Our target is heat shock protein 70 from Meloidogyne, the root-knot nematodes, a chaperone that helps other proteins fold. The site lies along neighbouring helices, where hydrophobic side chains are flanked by charged ones, and one helix runs out into a tail rich in glycine and proline.

Here is the portion of the target we are using: DAEKFAEEDKRVKETVTLRNELESHAYQLKNQIDNKEKLGGKLSDDDKKTIETSVDQVISWLDANREATVEELEARKKDFESKVQPIITKLYAAGGGPPPPGYDGGAGGPPPSGGEEKDEL

And here is our starting design, a two-helix minibinder of 79 residues: GEEEEAIDEILERVLRGIMRELMEAIRELERLMRNGGSPEEIEEALEDVLFFFTLFIWHFDELRRRRRRRRRRRRRRRQ

Structure prediction before any mutation:
Amino acid sequence: DAEKFAEEDKRVKETVTLRNELESHAYQLKNQIDNKEKLGGKLSDDDKKTIETSVDQVISWLDANREATVEELEARKKDFESKVQPIITKLYAAGGGPPPPGYDGGAGGPPPSGGEEKDEL
Amino acid sequence: GEEEEAIDEILERVLRGIMRELMEAIRELERLMRNGGSPEEIEEALEDVLFFFTLFIWHFDELRRRRRRRRRRRRRRRQ
């Protein structure tokens, strides 16, 4: 009846919305890295390759999985985001200044005054 | 714990960086519209606004999910 069709229509719209959002975000990101005046000029070649690969993977998956459920689309969205997030973090966690010291520099020791911070704790 | 709070702080720094980019993109869009920028320039500026807005929302939702999980764990311990 009308309510049954409205519920099915709502589920279809949710799936289409999630699909369009994921696809649009992937293409937006690709456009950013393809332009050196945008993010493409701020990323290493290796980071751009990682993003390009991730974009290609999610787009190919979407084309191959037209009947994907909301759960499957959310999982793919999370997978795509997890591959991109470290690159975004590297780009913006340093802010407009030098990258903060971290575990990557571990042999060089903790940030200055690390003992003072521990004493306060 | 402390590791979760450190990750939240990093995510907050990322959000501030994205917000700065978003605000710069909005200012450039406004400048082009006020000064008669070409349709291509205006479209490109709008695409930048939309990209950084989407990126901000993506990271903001991650922060909200992390904080919600932490509140649920604290409530279970208190009950």
């Amino acid at each position: 009846d009308a309510e049954k069709f409205a519920e099915e229509d709502k589920r279809v719209k949710e799936t289409v919305t999630l699909r369009n959002e994921l696809e649009s975000h992937a293409y937006q990101l690709k456009n950013q890295i393809d332009n050196k005046e945008k993010l493409g000029g701020k990323l290493s070649d290796d980071d751009k390759k990682t993003i390009e690969t991730s974009v290609d993977q999610v787009i190919s998956w979407l084309d191959a999985n037209r009947e994907a459920t909301v759960e499957e689309l959310e999982a793919r969205k999370k997978d795509f985001e997890s591959k991109v997030q470290p690159i975004i973090t590297k780009l913006y966690a340093a802010g407009g200044g030098p990258p903060p010291p971290g575990y990557d520099g571990g042999a060089g020791g903790p940030p200055p005054s690390g003992g003072e911070e521990k004493d306060e704790l | 714990g402390e590791e979760e709070e450190a990750i939240d702080e990093i995510l907050e720094r990322v959000l501030r960086g994205i917000m700065r980019e978003l605000m710069e993109a909005i200012r450039e869009l406004e400048r082009l519209m006020r000064n008669g920028g070409s349709p291509e320039e205006i479209e490109e500026a709008l695409e930048d606004v939309l990209f950084f807005f989407t990126l901000f929302i993506w990271h903001f939702d991650e922060l909200r999910r992390r904080r919600r999980r932490r509140r649920r764990r604290r409530r279970r311990r208190r009950q």

Every structure and binding effect you will meet is a prediction, and none is an experimental finding.

At the outset, the binder's first helix lies against target Thr89, Tyr92 and Ala93, while its second covers target His25, Gln28, Leu29, Gln32 and Ile88. Acidic binder residues pair with target Lys38 and Lys42. Each mutant is made from the best design so far, which we call the reference, and mutations always refer to the binder.

We begin with F51I/R65V. Judged against the reference, it confers essentially no change in predicted binding. Binder Phe51 rests against target Gln28, Leu29, Gln32 and Leu39, and in a shifted pose the smaller isoleucine keeps all but Leu39. Binder Val65 removes a positive charge near target Lys78 and makes no lasting contact. The mutations may each be neutral or may cancel, and we keep the starting design.

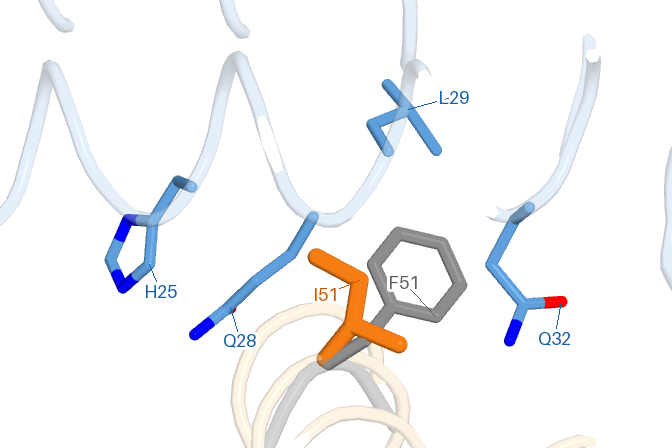
F51I beside target His25, Gln28, Leu29 and Gln32, with the old side chain gray, the new one orange and target residues blue. The close-ups each come from a single predicted structure, whose polar contacts are dashed; a bond that most other predictions lack is treated as absent in the text.

For R13M, the computed call is far worse. Binder Arg13 lies against target Ala93 and hydrogen-bonds to its backbone. With methionine there, the binder cannot be placed reliably. Methionine offers length without a charged, hydrogen-bonding tip, so perhaps a hydrophobic side chain is a poor partner for this exposed backbone.

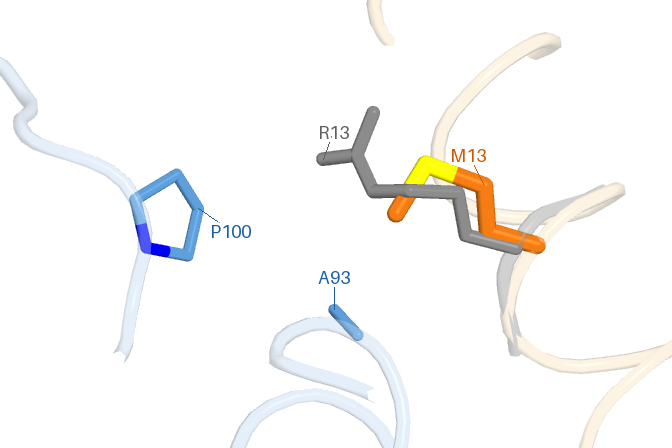
R13M with target Ala93 and Pro100.

After F51M, the binder is predicted to hold the target more loosely than the reference does. The pose shifts, and binder Met51 keeps target Gln28 and Gln32 but loses Leu29 and Leu39, although binder Phe52 picks up the latter. Recall that isoleucine still reaches target Leu29. That suggests covering this leucine is an important part of the position's job.

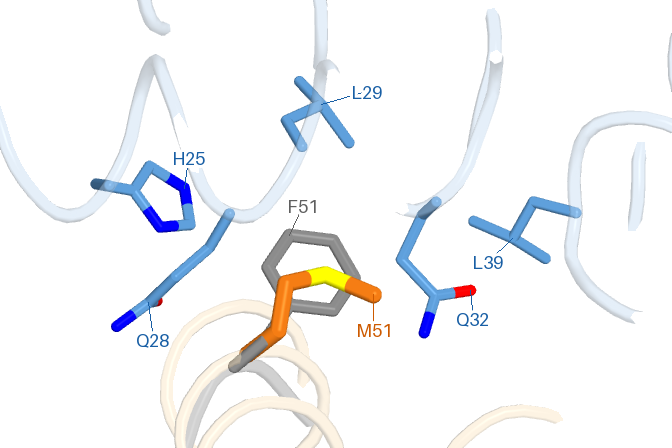
F51M with target His25, Gln28, Leu29, Gln32 and Leu39.

When L11H/E21Y/W58F is introduced into the reference, modelled binding is greatly weakened, and no dependable pose emerges. In the reference, binder Glu21 forms a salt bridge with target Lys42 and a hydrogen bond with Tyr92, and tyrosine cannot supply that charge. Binder Trp58 hydrogen-bonds to target Glu81, which phenylalanine cannot do, while binder Leu11 only grazes target Gln85. We cannot divide the blame among the three.

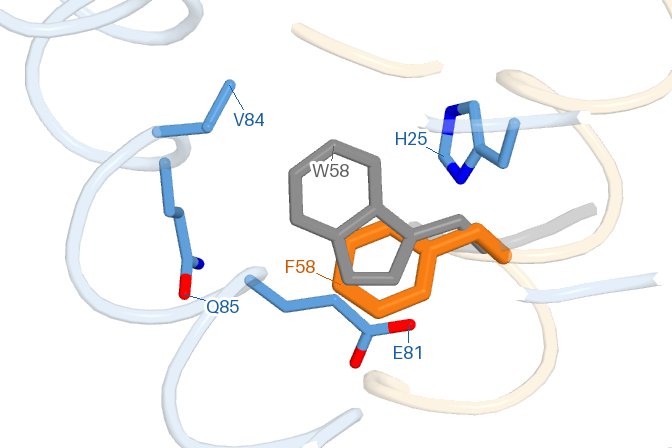
W58F with target His25, Glu81, Val84 and Gln85.

Next comes R13Q/L50I/F52I, and this mutant is expected to bind far less strongly than the reference. Its placement is uncertain. Binder Leu50 and Phe52 make only glancing contacts beforehand, so suspicion falls on replacing binder Arg13, the partner of target Ala93. But the two isoleucines, branched close to the backbone, could also disturb the second helix.

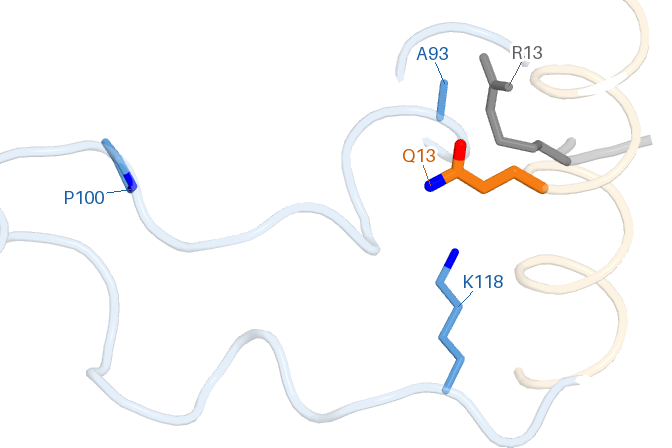
R13Q with target Ala93, Pro100 and Lys118.

V14A, applied to this binder, yields a tighter predicted binder. Binder Val14 touches target Thr89 and Ala93; alanine keeps both and adds Tyr92, probably because a smaller side chain lets the helices settle closer. As the pose shifts, binder Arg16 meets target Gly96, binder Arg20 hydrogen-bonds to the backbone of target Gly95, and binder Phe52 reaches target Tyr92. The hydrogen bond from binder Glu21 to that tyrosine goes, as does the contact of binder Phe51 with target Leu39. We carry V14A forward.

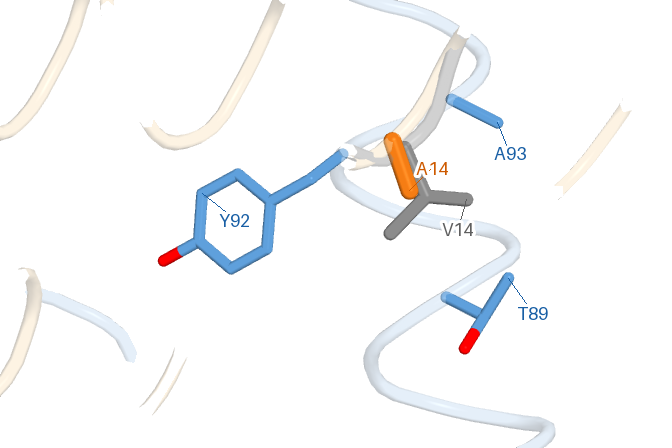
V14A with target Thr89, Tyr92 and Ala93.

Judged against this new reference, I7V/E44D/W58L confers improved binding in the prediction. Binder position 7 has no stable contact before or after, and the shorter binder Asp44 preserves the salt bridge to target Lys38. Binder Leu58 gives up tryptophan's hydrogen bond to target Glu81 and only skims the surface, while binder His59 gains target Gln85. Less bulk may help the second helix seat itself, though no mutation is isolated here. All three join the reference.

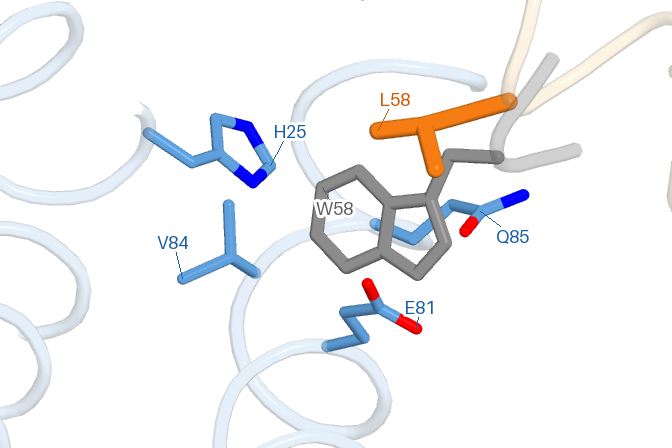
W58L with target His25, Glu81, Val84 and Gln85.

For E62L, the predicted verdict is much worse. Binder Glu62 merely brushes target Gln85, and leucine finds no steady partner, yet the binder adopts a different pose. A polar side chain may suit this edge of the interface, but so light a contact does not explain so large a loss.

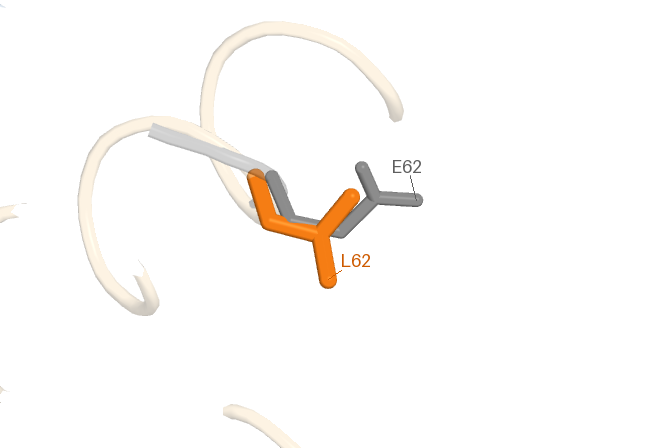
E62L, with no target residue close enough to be drawn.

After G17A/R69E, the binder is expected to hold on about as tightly as the reference does. The added methyl group of binder Ala17 turns faint contacts into packing against target Tyr92 and Gly96, while binder position 69 stays unengaged. Binder Thr54 gains a hydrogen bond to target Gln28, but binder Arg16 and Arg20 lose theirs to the tail's backbone. Gains and losses may balance, and the reference stands.

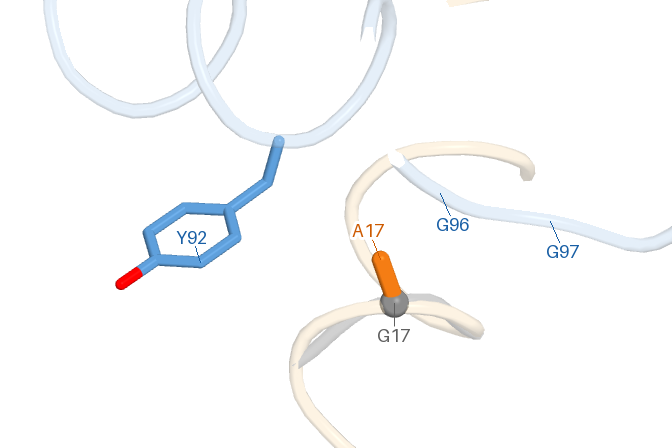
G17A with target Tyr92, Gly96 and Gly97.

When I10Y is introduced, computed binding is left essentially unchanged. Binder Ile10 hardly reaches target Thr89 and Ala93, whereas tyrosine lies against both and against Pro99, Pro100 and Tyr103 in the tail. Aromatic rings generally sit well on prolines. However, the pose shifts and binder Arg16 and Arg20 lose their backbone hydrogen bonds, so one grip on the tail seems to be traded for another. We leave the reference as it is.

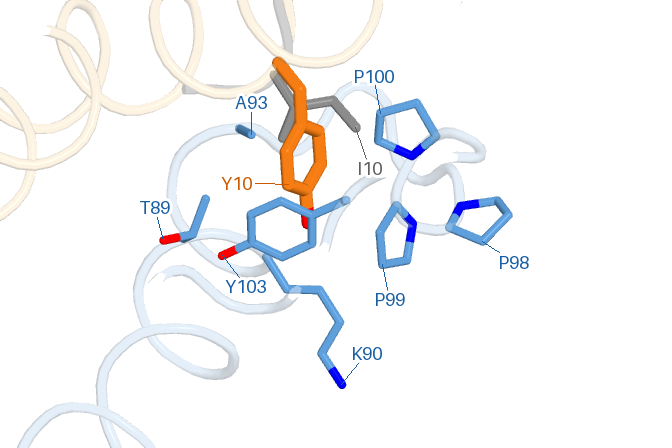
I10Y with target Thr89, Ala93, Pro99, Pro100 and Tyr103.

Now take G17A/T54L/D61R, a mutant predicted to bind less strongly than the reference. Binder Ala17 again meets target Tyr92, the same hydrogen bonds to the tail disappear, and binder Leu54 touches target His25 as threonine does. Binder Arg61 replaces an unengaged aspartate and brings a positive charge near target Lys77. Repulsion is a plausible cause, though we cannot separate it from the other changes.

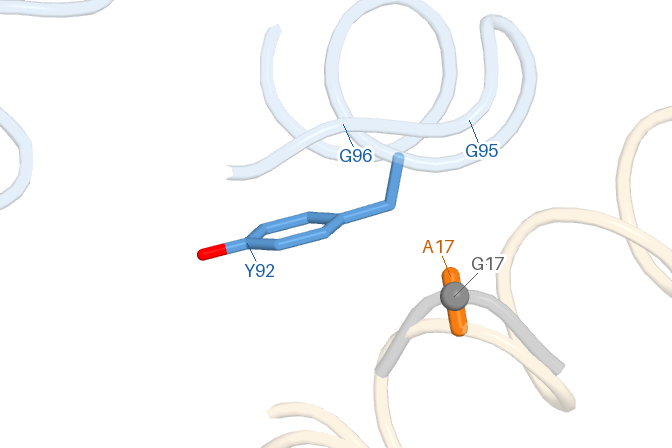
G17A with target Tyr92, Gly95 and Gly96.

I10Y/F52P yields a far looser binder in the model, with no trustworthy pose. Since I10Y alone is tolerated, the proline is the likely cause. It removes the ring that binder Phe52 sets against target Tyr92, and, lacking a backbone amide hydrogen, it probably disrupts the second helix in the middle of the binding face.

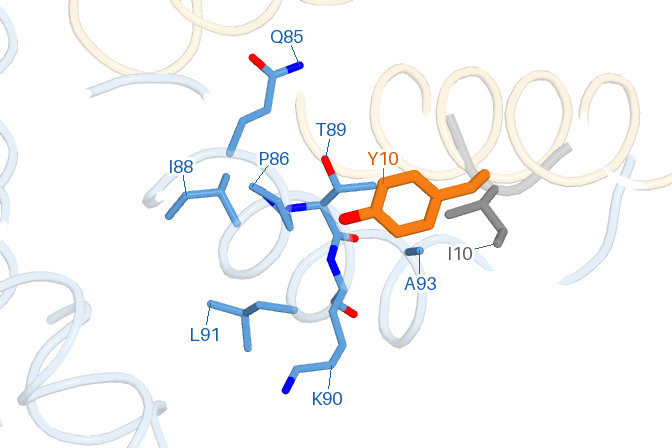
I10Y with target Gln85, Ile88, Thr89 and Ala93 among the residues drawn.

Set against the reference, R13S/R16V confers no appreciable change in expected binding. In a shifted pose, binder Ser13 keeps arginine's contact with target Ala93 and hydrogen-bonds to the backbone of Ala94. Binder Val16 loses the hold that Arg16 has on target Gly96, Gly97 and Pro99. So arginine is replaceable at binder position 13 in this setting, perhaps because serine is small and can still bond to the backbone. Neither mutation is kept.

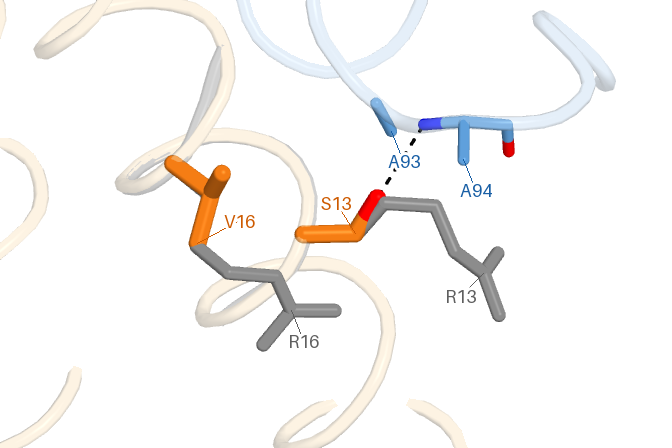
R13S/R16V with target Ala93 and Ala94.

For F52N/L58E, the computed call is far worse, and the binder has no reliable placement. Asparagine removes the ring of binder Phe52 from target Tyr92, and glutamate replaces binder Leu58, which skims target His25, Glu81 and Gln85. Lost packing, repulsion from target Glu81, or both could be responsible.

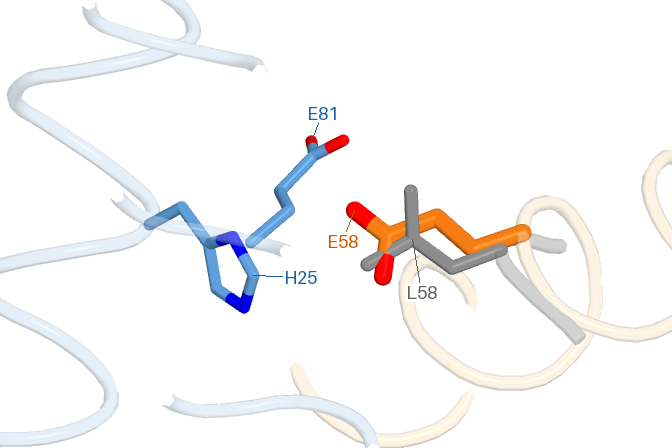
L58E with target His25 and Glu81.

After R16E/L50K, the binder is predicted to hold the target about as tightly as the reference does. The pose shifts and binder Glu16 lets go of the target's tail, while binder Lys50 grazes target Gln28 just as leucine does. Once again the contacts of binder Arg16 look dispensable, and the reference stays.

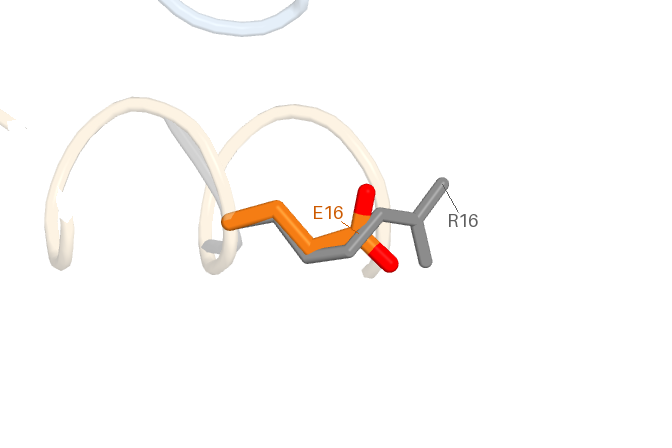
R16E, with no target residue close enough to be drawn.

When I10Y/R66W is introduced into the reference, modelled binding is improved. Binder Tyr10 again turns isoleucine's faint contacts into close ones with target Thr89 and Ala93, and adds Pro99, Pro100 and Tyr103. The pose shifts, binder Glu3 meets target Pro101, and binder Val7 meets target Gly102 and Tyr103, while binder Arg16 and Arg20 lose their backbone hydrogen bonds. Because I10Y alone is neutral, R66W appears to matter in this pairing. Yet neither arginine nor tryptophan there has a lasting partner on the target, so the contacts do not tell us how. Both mutations enter the reference.

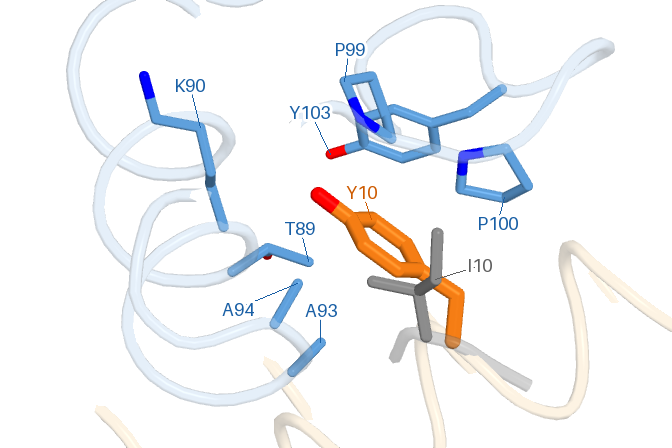
I10Y with target Thr89, Ala93, Pro99, Pro100 and Tyr103.

We turn to R13Y/R65E, a mutant expected to bind far less strongly than that reference, and in an uncertain pose. Binder Arg13 hydrogen-bonds to the backbone of target Ala93, where a bulky, rigid ring may fit poorly. Binder Arg65 only brushes target Ala107, but its charge reversal could contribute too.

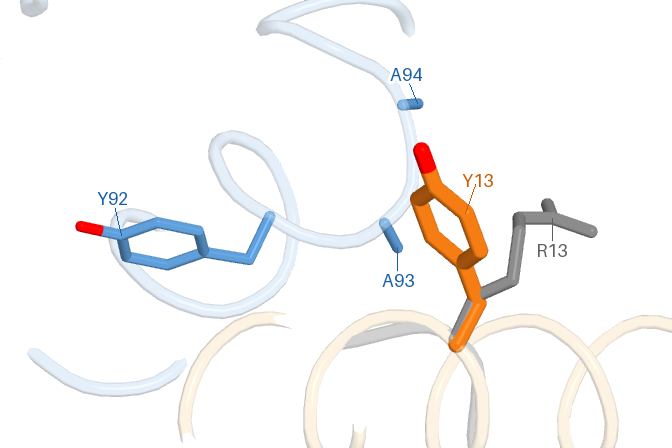
R13Y with target Tyr92, Ala93 and Ala94.

V7E/I18V/F51G, applied to the reference, is computed to yield a far looser binder, without a settled pose. Binder Glu7 puts a charge where valine meets target Gly102 and Tyr103, and binder Val18 shortens a side chain resting on target Tyr92. Binder Gly51 removes the ring covering target Leu29 and its neighbours, and may loosen the helix. Any of these could hurt.

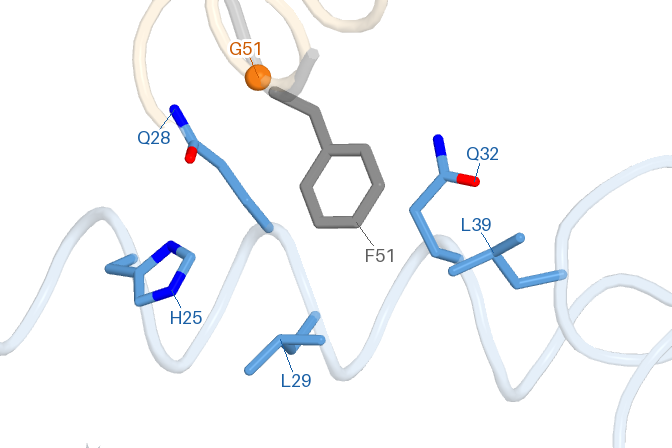
F51G with target His25, Gln28, Leu29, Gln32 and Leu39.

The best design therefore carries I7V/I10Y/V14A/E44D/W58L/R66W and is predicted to bind far better than the start, with a confidently modelled interface.

Here is its sequence: GEEEEAVDEYLERALRGIMRELMEAIRELERLMRNGGSPEEIEDALEDVLFFFTLFILHFDELRRWRRRRRRRRRRRRQ

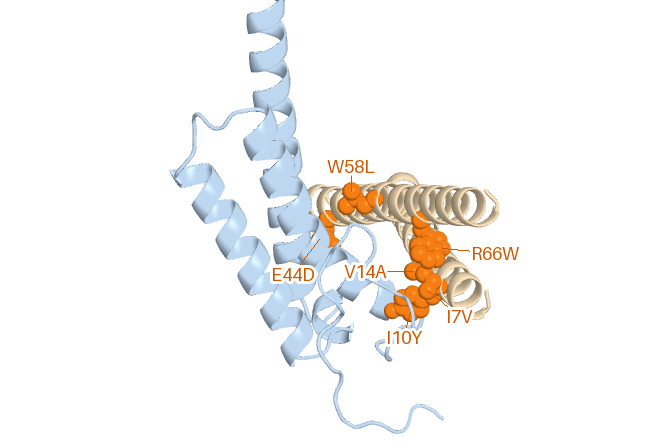
The whole final complex, with the target pale blue, the binder pale orange and side chains that differ from the start as orange spheres.

So what does this target want? On the binder's first helix, the predictions favor a small Ala14 against target Thr89, Tyr92 and Ala93, and a residue at position 13 that can bond to the target's backbone, such as arginine or, in one pairing, serine. Binder Ile18 and Glu21 remain on target Tyr92, and binder Tyr10 engages the proline-rich tail, with a gain seen only alongside R66W.

On the second helix, they favor phenylalanine or isoleucine at binder position 51, reaching target Leu29, with binder Phe52 retained, Leu55 and His59 over target Ile88, and a polar binder Glu62 that ends up hydrogen-bonded to target Gln85 and Tyr103. Leucine serves at binder position 58, and acids at binder positions 21, 44 and 48 answer target Lys42 and Lys38.

The predictions disfavor methionine at binder positions 13 and 51 and leucine at 62. Less directly, from combined mutations, they warn against proline or glycine in the second helix's binding face, and against like charges beside target Lys77 or Glu81.